The target was a YmaF family protein from Bacillota.

Target sequence: MQNRRTHKQNTGHPRHAQRHVHEFAGSTKLAEEGEDRHNHRFAGFTGQSIWIGSSHIHEIDFSKTDYAGHFHTLRKIRTGPAIPVGDGKHVHFVSGETSEAGGHVHGFNFATLIQAPLI

Starting antibody Fv, numbered sequentially along each chain: VH: EVQLVQSGAEVKKPGSSVKVSCKASGGSFSSSTISWVRQAPGQGLEWMGVIDVKYDETDYAQKFQGRVTITADESTSTAYMELSSLRSEDTAVYYCARRDRGYGRTYRFYWGQGTLVTVSS VL: NFMLTQPHSVSESPGKTVTISCTRSSGRIRRRRLQWYQQRPGSAPTTVIYRGSNRLSGVPDRFSGSIDSSSNSASLTISGLKTEDEADYYCQSFPDNTNGEVFGGGTKLTVL

A model of the two together, with the target as the first chain:
Amino acid sequence: MQNRRTHKQNTGHPRHAQRHVHEFAGSTKLAEEGEDRHNHRFAGFTGQSIWIGSSHIHEIDFSKTDYAGHFHTLRKIRTGPAIPVGDGKHVHFVSGETSEAGGHVHGFNFATLIQAPLI
Amino acid sequence: EVQLVQSGAEVKKPGSSVKVSCKASGGSFSSSTISWVRQAPGQGLEWMGVIDVKYDETDYAQKFQGRVTITADESTSTAYMELSSLRSEDTAVYYCARRDRGYGRTYRFYWGQGTLVTVSS
Amino acid sequence: NFMLTQPHSVSESPGKTVTISCTRSSGRIRRRRLQWYQQRPGSAPTTVIYRGSNRLSGVPDRFSGSIDSSSNSASLTISGLKTEDEADYYCQSFPDNTNGEVFGGGTKLTVL
Repeated sequence: MQNRRTHKQNTGHPRHAQRHVHEFAGSTKLAEEGEDRHNHRFAGFTGQSIWIGSSHIHEIDFSKTDYAGHFHTLRKIRTGPAIPVGDGKHVHFVSGETSEAGGHVHGFNFATLIQAPLI
Repeated sequence: EVQLVQSGAEVKKPGSSVKVSCKASGGSFSSSTISWVRQAPGQGLEWMGVIDVKYDETDYAQKFQGRVTITADESTSTAYMELSSLRSEDTAVYYCARRDRGYGRTYRFYWGQGTLVTVSS
Repeated sequence: NFMLTQPHSVSESPGKTVTISCTRSSGRIRRRRLQWYQQRPGSAPTTVIYRGSNRLSGVPDRFSGSIDSSSNSASLTISGLKTEDEADYYCQSFPDNTNGEVFGGGTKLTVL
């Protein structure tokens, strides 16, 4: 899906950052107790930038965790706003909870990788 | 305090459908999972299906696959269970049960009062 | 994928202790995924024990839950039995890979 706006009405919308995604990889927080205590690993891509004024967020609509007898999904998760990290690059903070499986969920708290270079 | 209030008793003819409502109050409805469980007269509890409200995702028991539809309306904090092609053996009390999603926290079941559905010719 | 098997009925005298078993047919029984419900005649079920051994607020401490790994079973134990404990009791658990639920067949407790 393309999120394009005219530069006259949306001058706070950087053109070179208009279309990009971020890769991410991470681990959920621990859930359960005793022998059942565990976490999951995940990796994926965000959706395209969603502009809100002069900043933007992304959405993770579906990413499946690794399969260790069960799995969870990250769905309908919105990132925080862009966080500059130097050299015109940025990341986004992401927090939330997974889908439920096996009667439990996992929290997560991670940052995306930097955006793909836009010339 | 979490409460679940279900719609009233219904009498239905074979072949028709019934839609039972389950209105939740207290807690966060959007972060809960609503299960539907029925109990025929003199019988045990039988799980029918569940909805994860946040993701609008459902799982159904194989026995009811194709006949049951579970939905939720976040704006009214209400879940619904619709059972079609009713037969006399579908006569039962239908319960909704809510569990709030919690990360490592207490996991509880809250039960509605039940809805008697009688299917008779 | 698995069944939870309970005795059909148990009975015991007031003041005594009764134990209701719940045996999982396949796969390891998991304490953190096991609940017990009480259902008095004509009433909706209520939660007594959740996650294997935790009492719900307001449940008397004479109710307790435990797991026996060697028999792959859970137990609900009621000590100091009272006539008001006469009810049906159900165990319940979750499969590992779905949001589904598995209920035991239920146990009728009679207090003689």

All structures and binding effects here were computed, not measured.

## Round 1: CDR-H3 and CDR-L3

The heavy-chain substitutions H:R101K and H:Y103N, with light-chain L:F94E, were predicted to weaken binding. In the starting design, H:R101 hydrogen-bonded to the backbone of T98 (target residues carry no prefix), H:Y103 grazed E97, and L:F94 lay against G102 and G103. The variant could not be placed reliably, though glutamate was plausibly a poor replacement for a ring resting on glycines. The starting design remained the template.

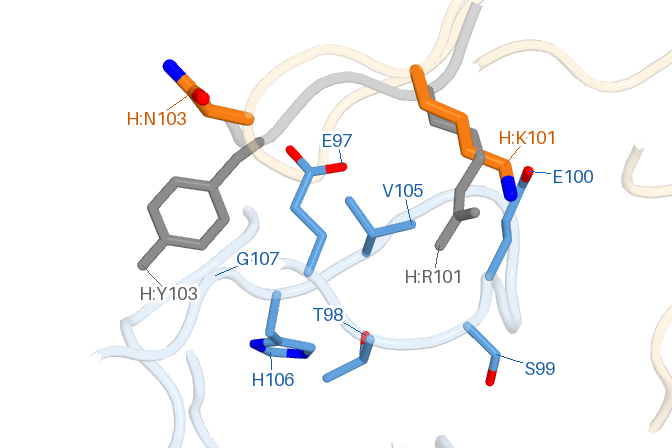
H:R101K and H:Y103N overlaid on the earlier pose near target E97 and T98, with old side chains gray, new ones orange and target residues blue. The close-ups each come from a single predicted structure, whose polar contacts are dashed; the discussion ignores those that don't recur across predictions.

## Round 2: CDR-H2 and CDR-H3

Our calculations indicated that H:Y55H with H:G104D favored complex formation. The histidine kept the tyrosine's packing against R75 and S99 and added T98, but lacked its hydrogen bond to the E97 backbone. H:D104, like the glycine, made no lasting contact.

Nearby, H:D52 gained a hydrogen bond to the E100 backbone, and H:E57 bonded to T73 and S99, while L:R32 lost its salt bridge with E33. The smaller ring may have let CDR-H2 settle closer. This variant became the template.

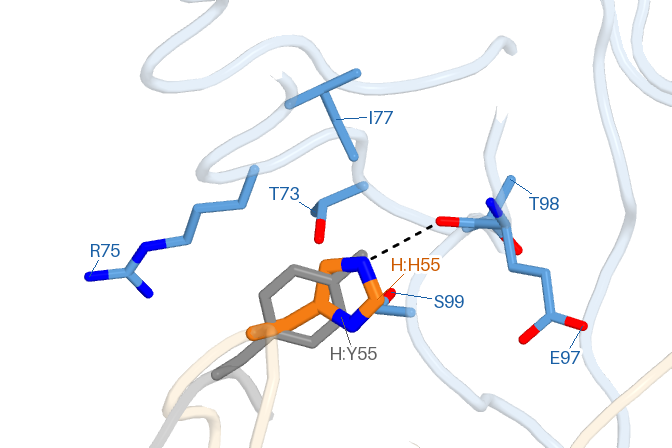
H:Y55H beside target R75, E97, T98 and S99.

## Round 3: CDR-H3 and CDR-L1

With H:Y107R and L:R32G, the predicted interaction was essentially undisturbed. L:R32 had packed against E32 and E33 and paired with E32's charge, whereas glycine only skimmed that acidic loop. H:R107 lost the tyrosine's faint contact with G103 through V105. New packing of H:R105 on V105 and L:R33 on G102 may have offset the losses. The template was kept.

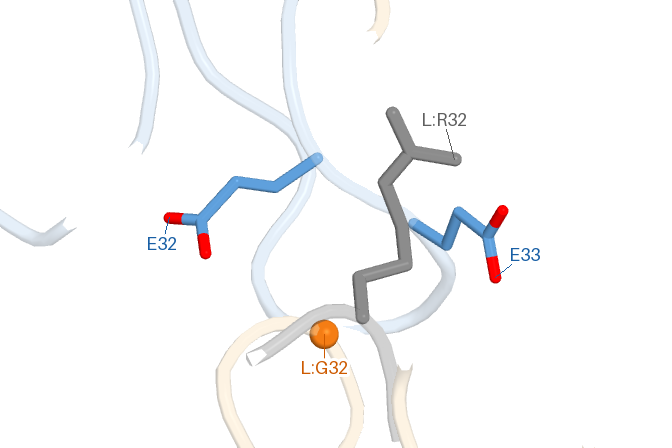
L:R32G next to target E32 and E33.

## Round 4: Three arginines

H:R101V, L:R30E and L:R32N were predicted to weaken binding sharply. In the template, H:R101 rested against E100 and V105, while L:R30 and L:R32 formed salt bridges with D36 and E32, respectively. No dependable model of the new complex emerged. Removing so much positive charge, and placing a glutamate near D36, probably suited this acidic surface poorly. None was retained.

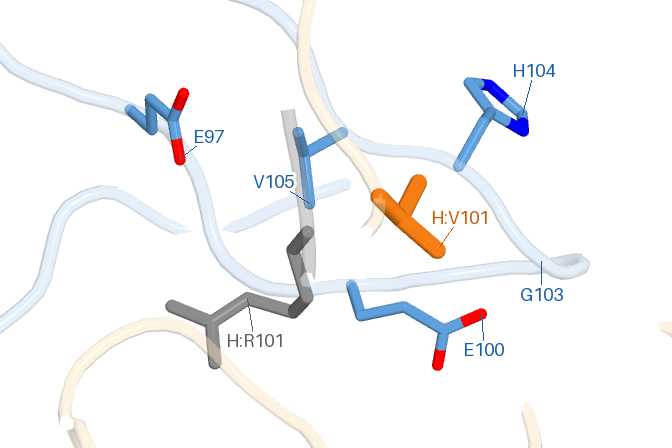
H:R101V near target E97, E100 and V105.

## Round 5: CDR-H2, CDR-L1 and CDR-L3

Our calculations indicated that H:D52T, L:R32F and L:N97Y disfavored complex formation. They replaced an aspartate bonded to the E100 backbone, an arginine paired with E32, and an asparagine brushing G69 and H70. The variant's placement was uncertain, so lost polar contacts were only a possible explanation. The template stood.

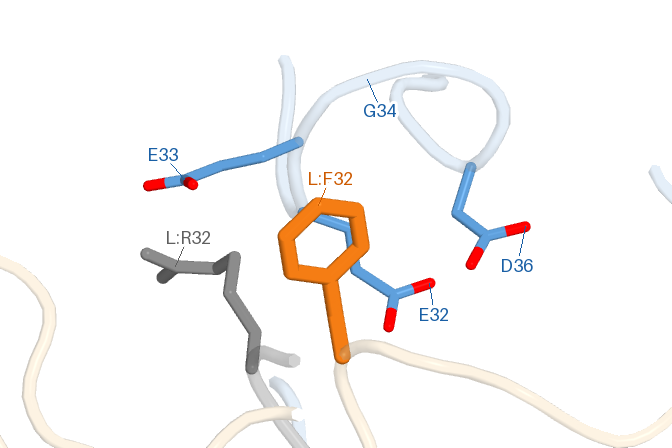
L:R32F by target E32, E33 and D36.

## Round 6: CDR-H2 and CDR-H3

Due to H:D52Y, H:R105H and H:Y107S, the modelled interaction was severely undermined. Beforehand, H:D52 bonded to the E100 backbone, H:R105 formed a salt bridge with E97, and H:Y107 made only glancing contact. The new contacts could not be established, but a bulky tyrosine may have fitted badly in the aspartate's place. The variant was dropped.

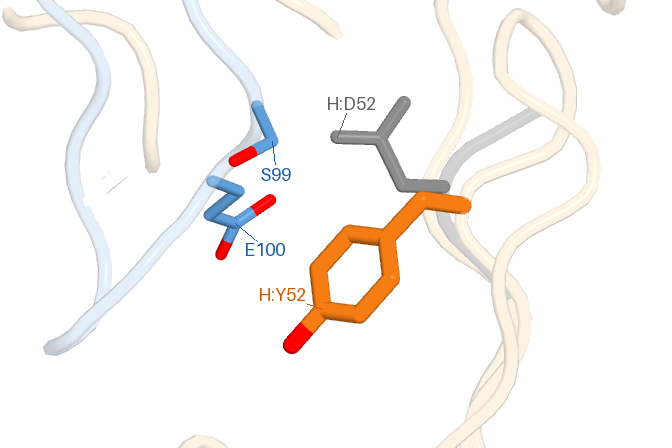
H:D52Y beside target S99 and E100.

## Round 7: Across the heavy-chain loops

H:T33V, H:E57D and H:T106S were predicted to strengthen binding. Valine kept the threonine's packing against E100 without its hydrogen bond. H:D57 preserved the hydrogen bonds to T73 and S99 and now also packed against T73, suggesting that the shorter acid fitted more snugly. Neither H:T106 nor H:S106 engaged the target steadily. All three entered the template.

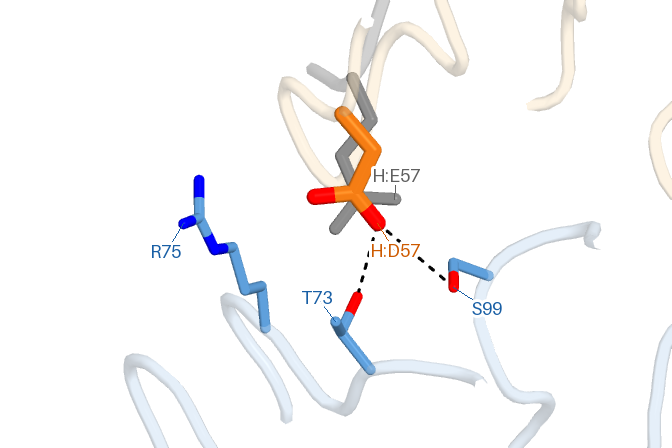
H:E57D among target T73, R75 and S99.

## Round 8: CDR-L1 and CDR-L3

Our calculations indicated that L:R32G, L:F94Y and L:P95D favored complex formation. L:Y94 covered G102 and G103 as phenylalanine had; glycines leave their backbone accessible to a flat ring. L:G32 gave up salt bridges with E32 and E33, and L:D95 lost the proline's slight touch on G102.

The gains appeared on the heavy chain, where H:D56 formed a salt bridge with K76, H:R101 formed one with E97, and H:D57 packed against R75, although H:H55 shed some contacts. The benefit may therefore have come from a shift across the interface. This became the template.

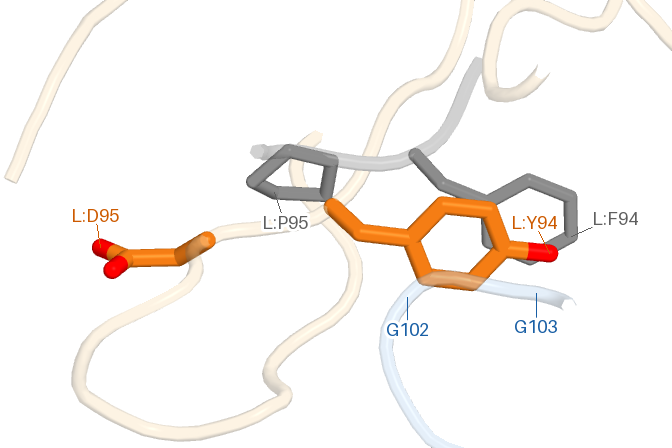
L:F94Y and L:P95D near target G102 and G103.

## Round 9: CDR-H1, CDR-H2 and CDR-L3

Due to H:V33L, H:D57N and L:Y94R, the predicted interaction was greatly undermined. In the template, H:V33 met E100, H:D57 bonded to T73 and S99 beside R75, and L:Y94 covered G102 and G103. The variant had no convincing binding position. Crowding at E100, lost negative charge near R75 or the missing ring could each have contributed. The template was unchanged.

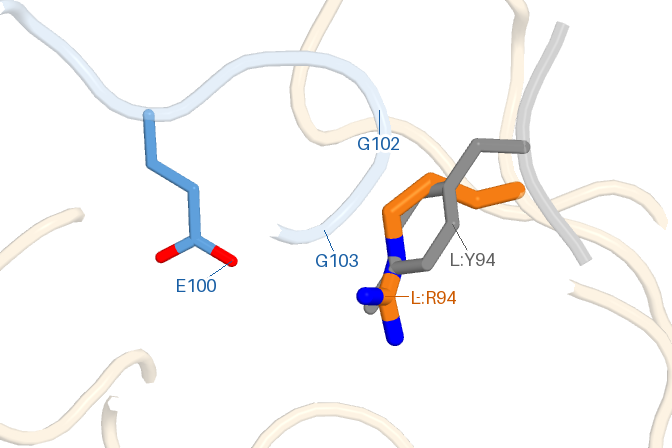
L:Y94R near target E100, G102 and G103.

## Round 10: CDR-H1, CDR-H3 and CDR-L1

H:V33T, H:Y107R and L:R33K were predicted to weaken binding substantially. Threonine regained its hydrogen bond to E100, and H:R107 reached the G103 backbone. However, L:K33 offered only a hydrogen bond to the G102 backbone, where arginine had packed against E32 and G102 and formed a salt bridge with E32. The H:D56 bridge to K76 also vanished.

Since H:T33 and H:R107 had been tolerated earlier, suspicion fell on lysine, which lacks arginine's broad, flat charged group. Nothing was carried forward.

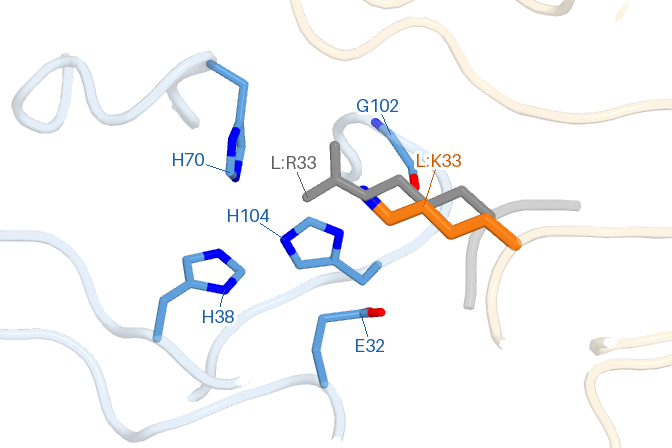
L:R33K with target E32, G102 and H104.

## Round 11: CDR-H3 and CDR-L3

Our calculations indicated that H:R99H with L:E101W strongly disfavored complex formation. H:R99 had packed against E100 and formed a salt bridge with it; the shorter, mostly neutral histidine managed only a hydrogen bond. L:W101 gained packing on G103, where glutamate had made no stable contact, but this apparently could not compensate. The template stayed.

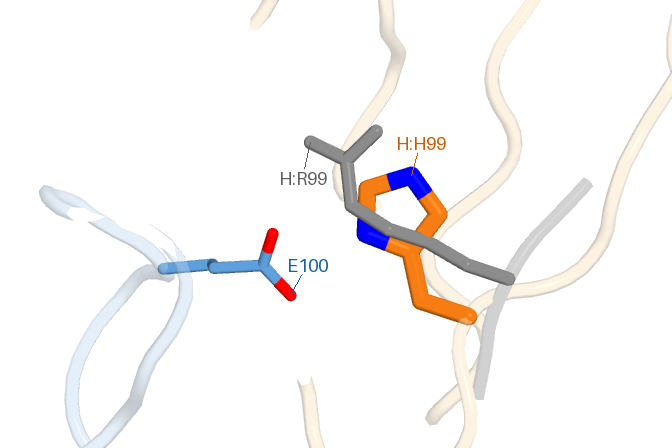
H:R99H beside target E100.

## Round 12: Arginines of CDR-H3

Due to H:R99H and H:R105G, the computed interaction was heavily undermined. This time H:H99 lost steady contact with the target altogether, and H:R101 lost its bonds to E97 and the T98 backbone. Neither H:R105 nor H:G105 held the target. The large setbacks sharing H:R99H pointed to the E100 salt bridge, although that substitution was never tested alone. The pair was discarded.

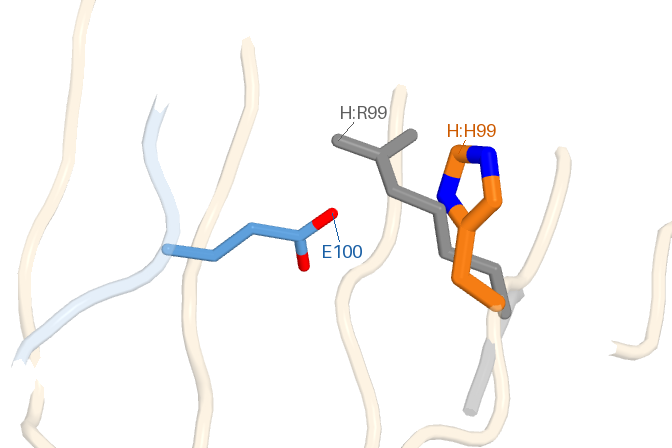
H:R99H and target E100 in this variant.

## Round 13: Within CDR-H3

H:R105G with H:Y107R was predicted to strengthen binding. Neither old residue had a steady contact in the template; afterward, H:G105 only brushed G103 and H104, and H:R107 stayed unengaged. Their neighbors changed more: H:G102 and H:Y103 formed backbone-to-backbone hydrogen bonds with V105 and E32, respectively, and H:Y103 also bonded to E97.

Glycine's flexibility may have helped the loop reshape, though each substitution had also appeared in a poorer variant, so context probably mattered. Both joined the template.

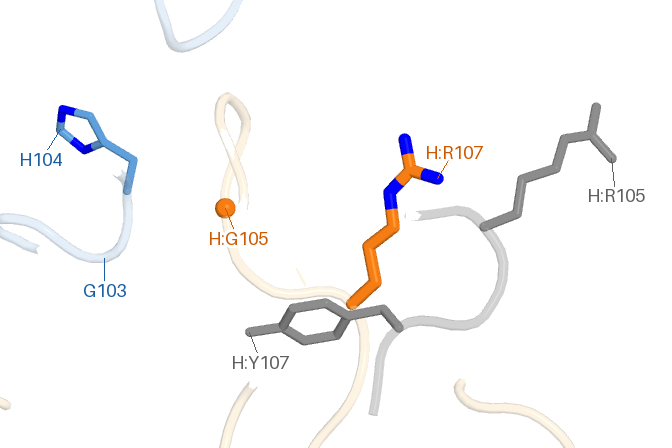
H:R105G and H:Y107R near target G103 and H104, with the old binder overlaid on the new pose.

## Round 14: Within CDR-H2

Our calculations indicated that H:H55Y and H:D57E, both reversions, were roughly neutral toward complex formation. Tyrosine extended the histidine's packing from R75 to I77, T98 and S99. Glutamate kept the bonds to T73 and S99 and added a salt bridge with R75. Between them, however, H:D56 lost its packing and salt bridge with K76, perhaps cancelling those gains. The template was retained.

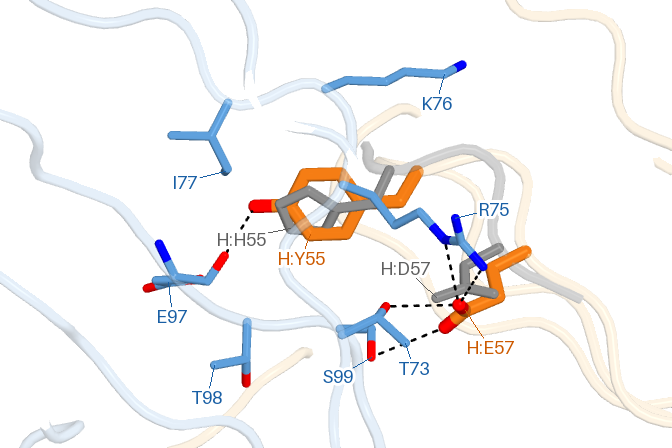
H:H55Y and H:D57E by target T73, R75, K76 and S99.

## Round 15: CDR-H2, CDR-H3 and CDR-L1

Due to H:H55L, H:Y103R and L:R33S, the predicted interaction was undermined. Leucine packed against R75, K76 and S99 but lacked the hydrogen bonds made by H:H55. H:Y103 had bonded to E32 and E97 and nestled against V105 and H106, whereas arginine merely grazed target L30. L:S33 lost the salt bridge with E32. Any of these losses could have mattered, and the variant was set aside.

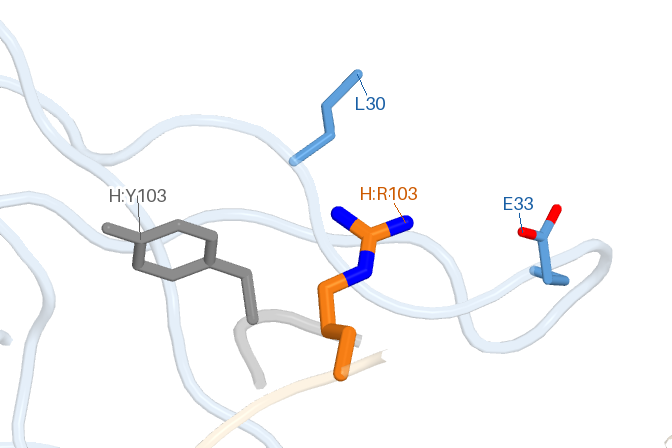
H:Y103R near target L30 and E33, with the old binder overlaid on the new pose.

## The final design and what the target favored

The round 13 template was the best overall, with far better predicted binding than the starting design.

Final sequence: VH: EVQLVQSGAEVKKPGSSVKVSCKASGGSFSSSVISWVRQAPGQGLEWMGVIDVKHDDTDYAQKFQGRVTITADESTSTAYMELSSLRSEDTAVYYCARRDRGYDGSRRFYWGQGTLVTVSS VL: NFMLTQPHSVSESPGKTVTISCTRSSGRIRRGRLQWYQQRPGSAPTTVIYRGSNRLSGVPDRFSGSIDSSSNSASLTISGLKTEDEADYYCQSYDDNTNGEVFGGGTKLTVL

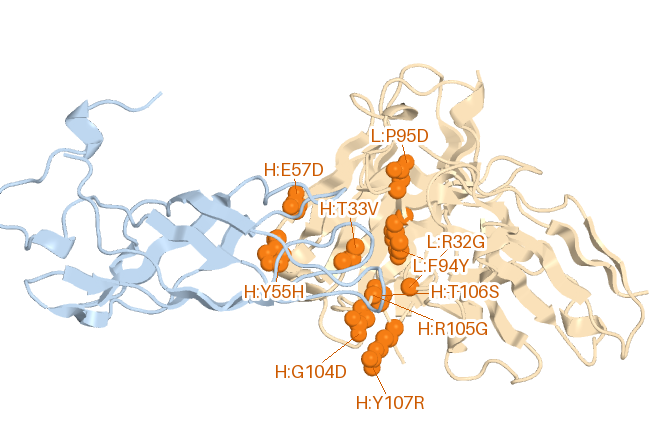
The final complex, with the target pale blue, the binder pale orange and side chains that differ from the start as orange spheres.

The predictions favored arginines facing the target's acids: H:R99 at E100, H:R101 at E97, L:R33 at E32, and L:R28, L:R30 and L:R31 along E33, E35 and D36. Around the basic R75 and K76, the preference reversed. There H:D56 paired with K76, H:D57 bonded to T73 and S99, and nearby H:D52 held the E100 backbone. H:H55 with H:D57 ultimately did about as well as tyrosine with glutamate, suggesting a preference for a polar ring and an acid.

The favored models also placed compact H:V33 against E100, aromatic L:Y94 over G102 and G103, and H:Y103 against V105 and H106, within a glycine-containing loop that bonded backbone to backbone with the target.

Because substitutions always came in groups, the cautions were inferences. The predictions argued against replacing H:R99, H:R101, L:R33 or H:D52, putting negative charge opposite D36, or removing the rings of L:Y94 and H:Y103. Not every salt bridge needed saving, however: L:R32 and H:R105 both became glycine as predicted binding improved.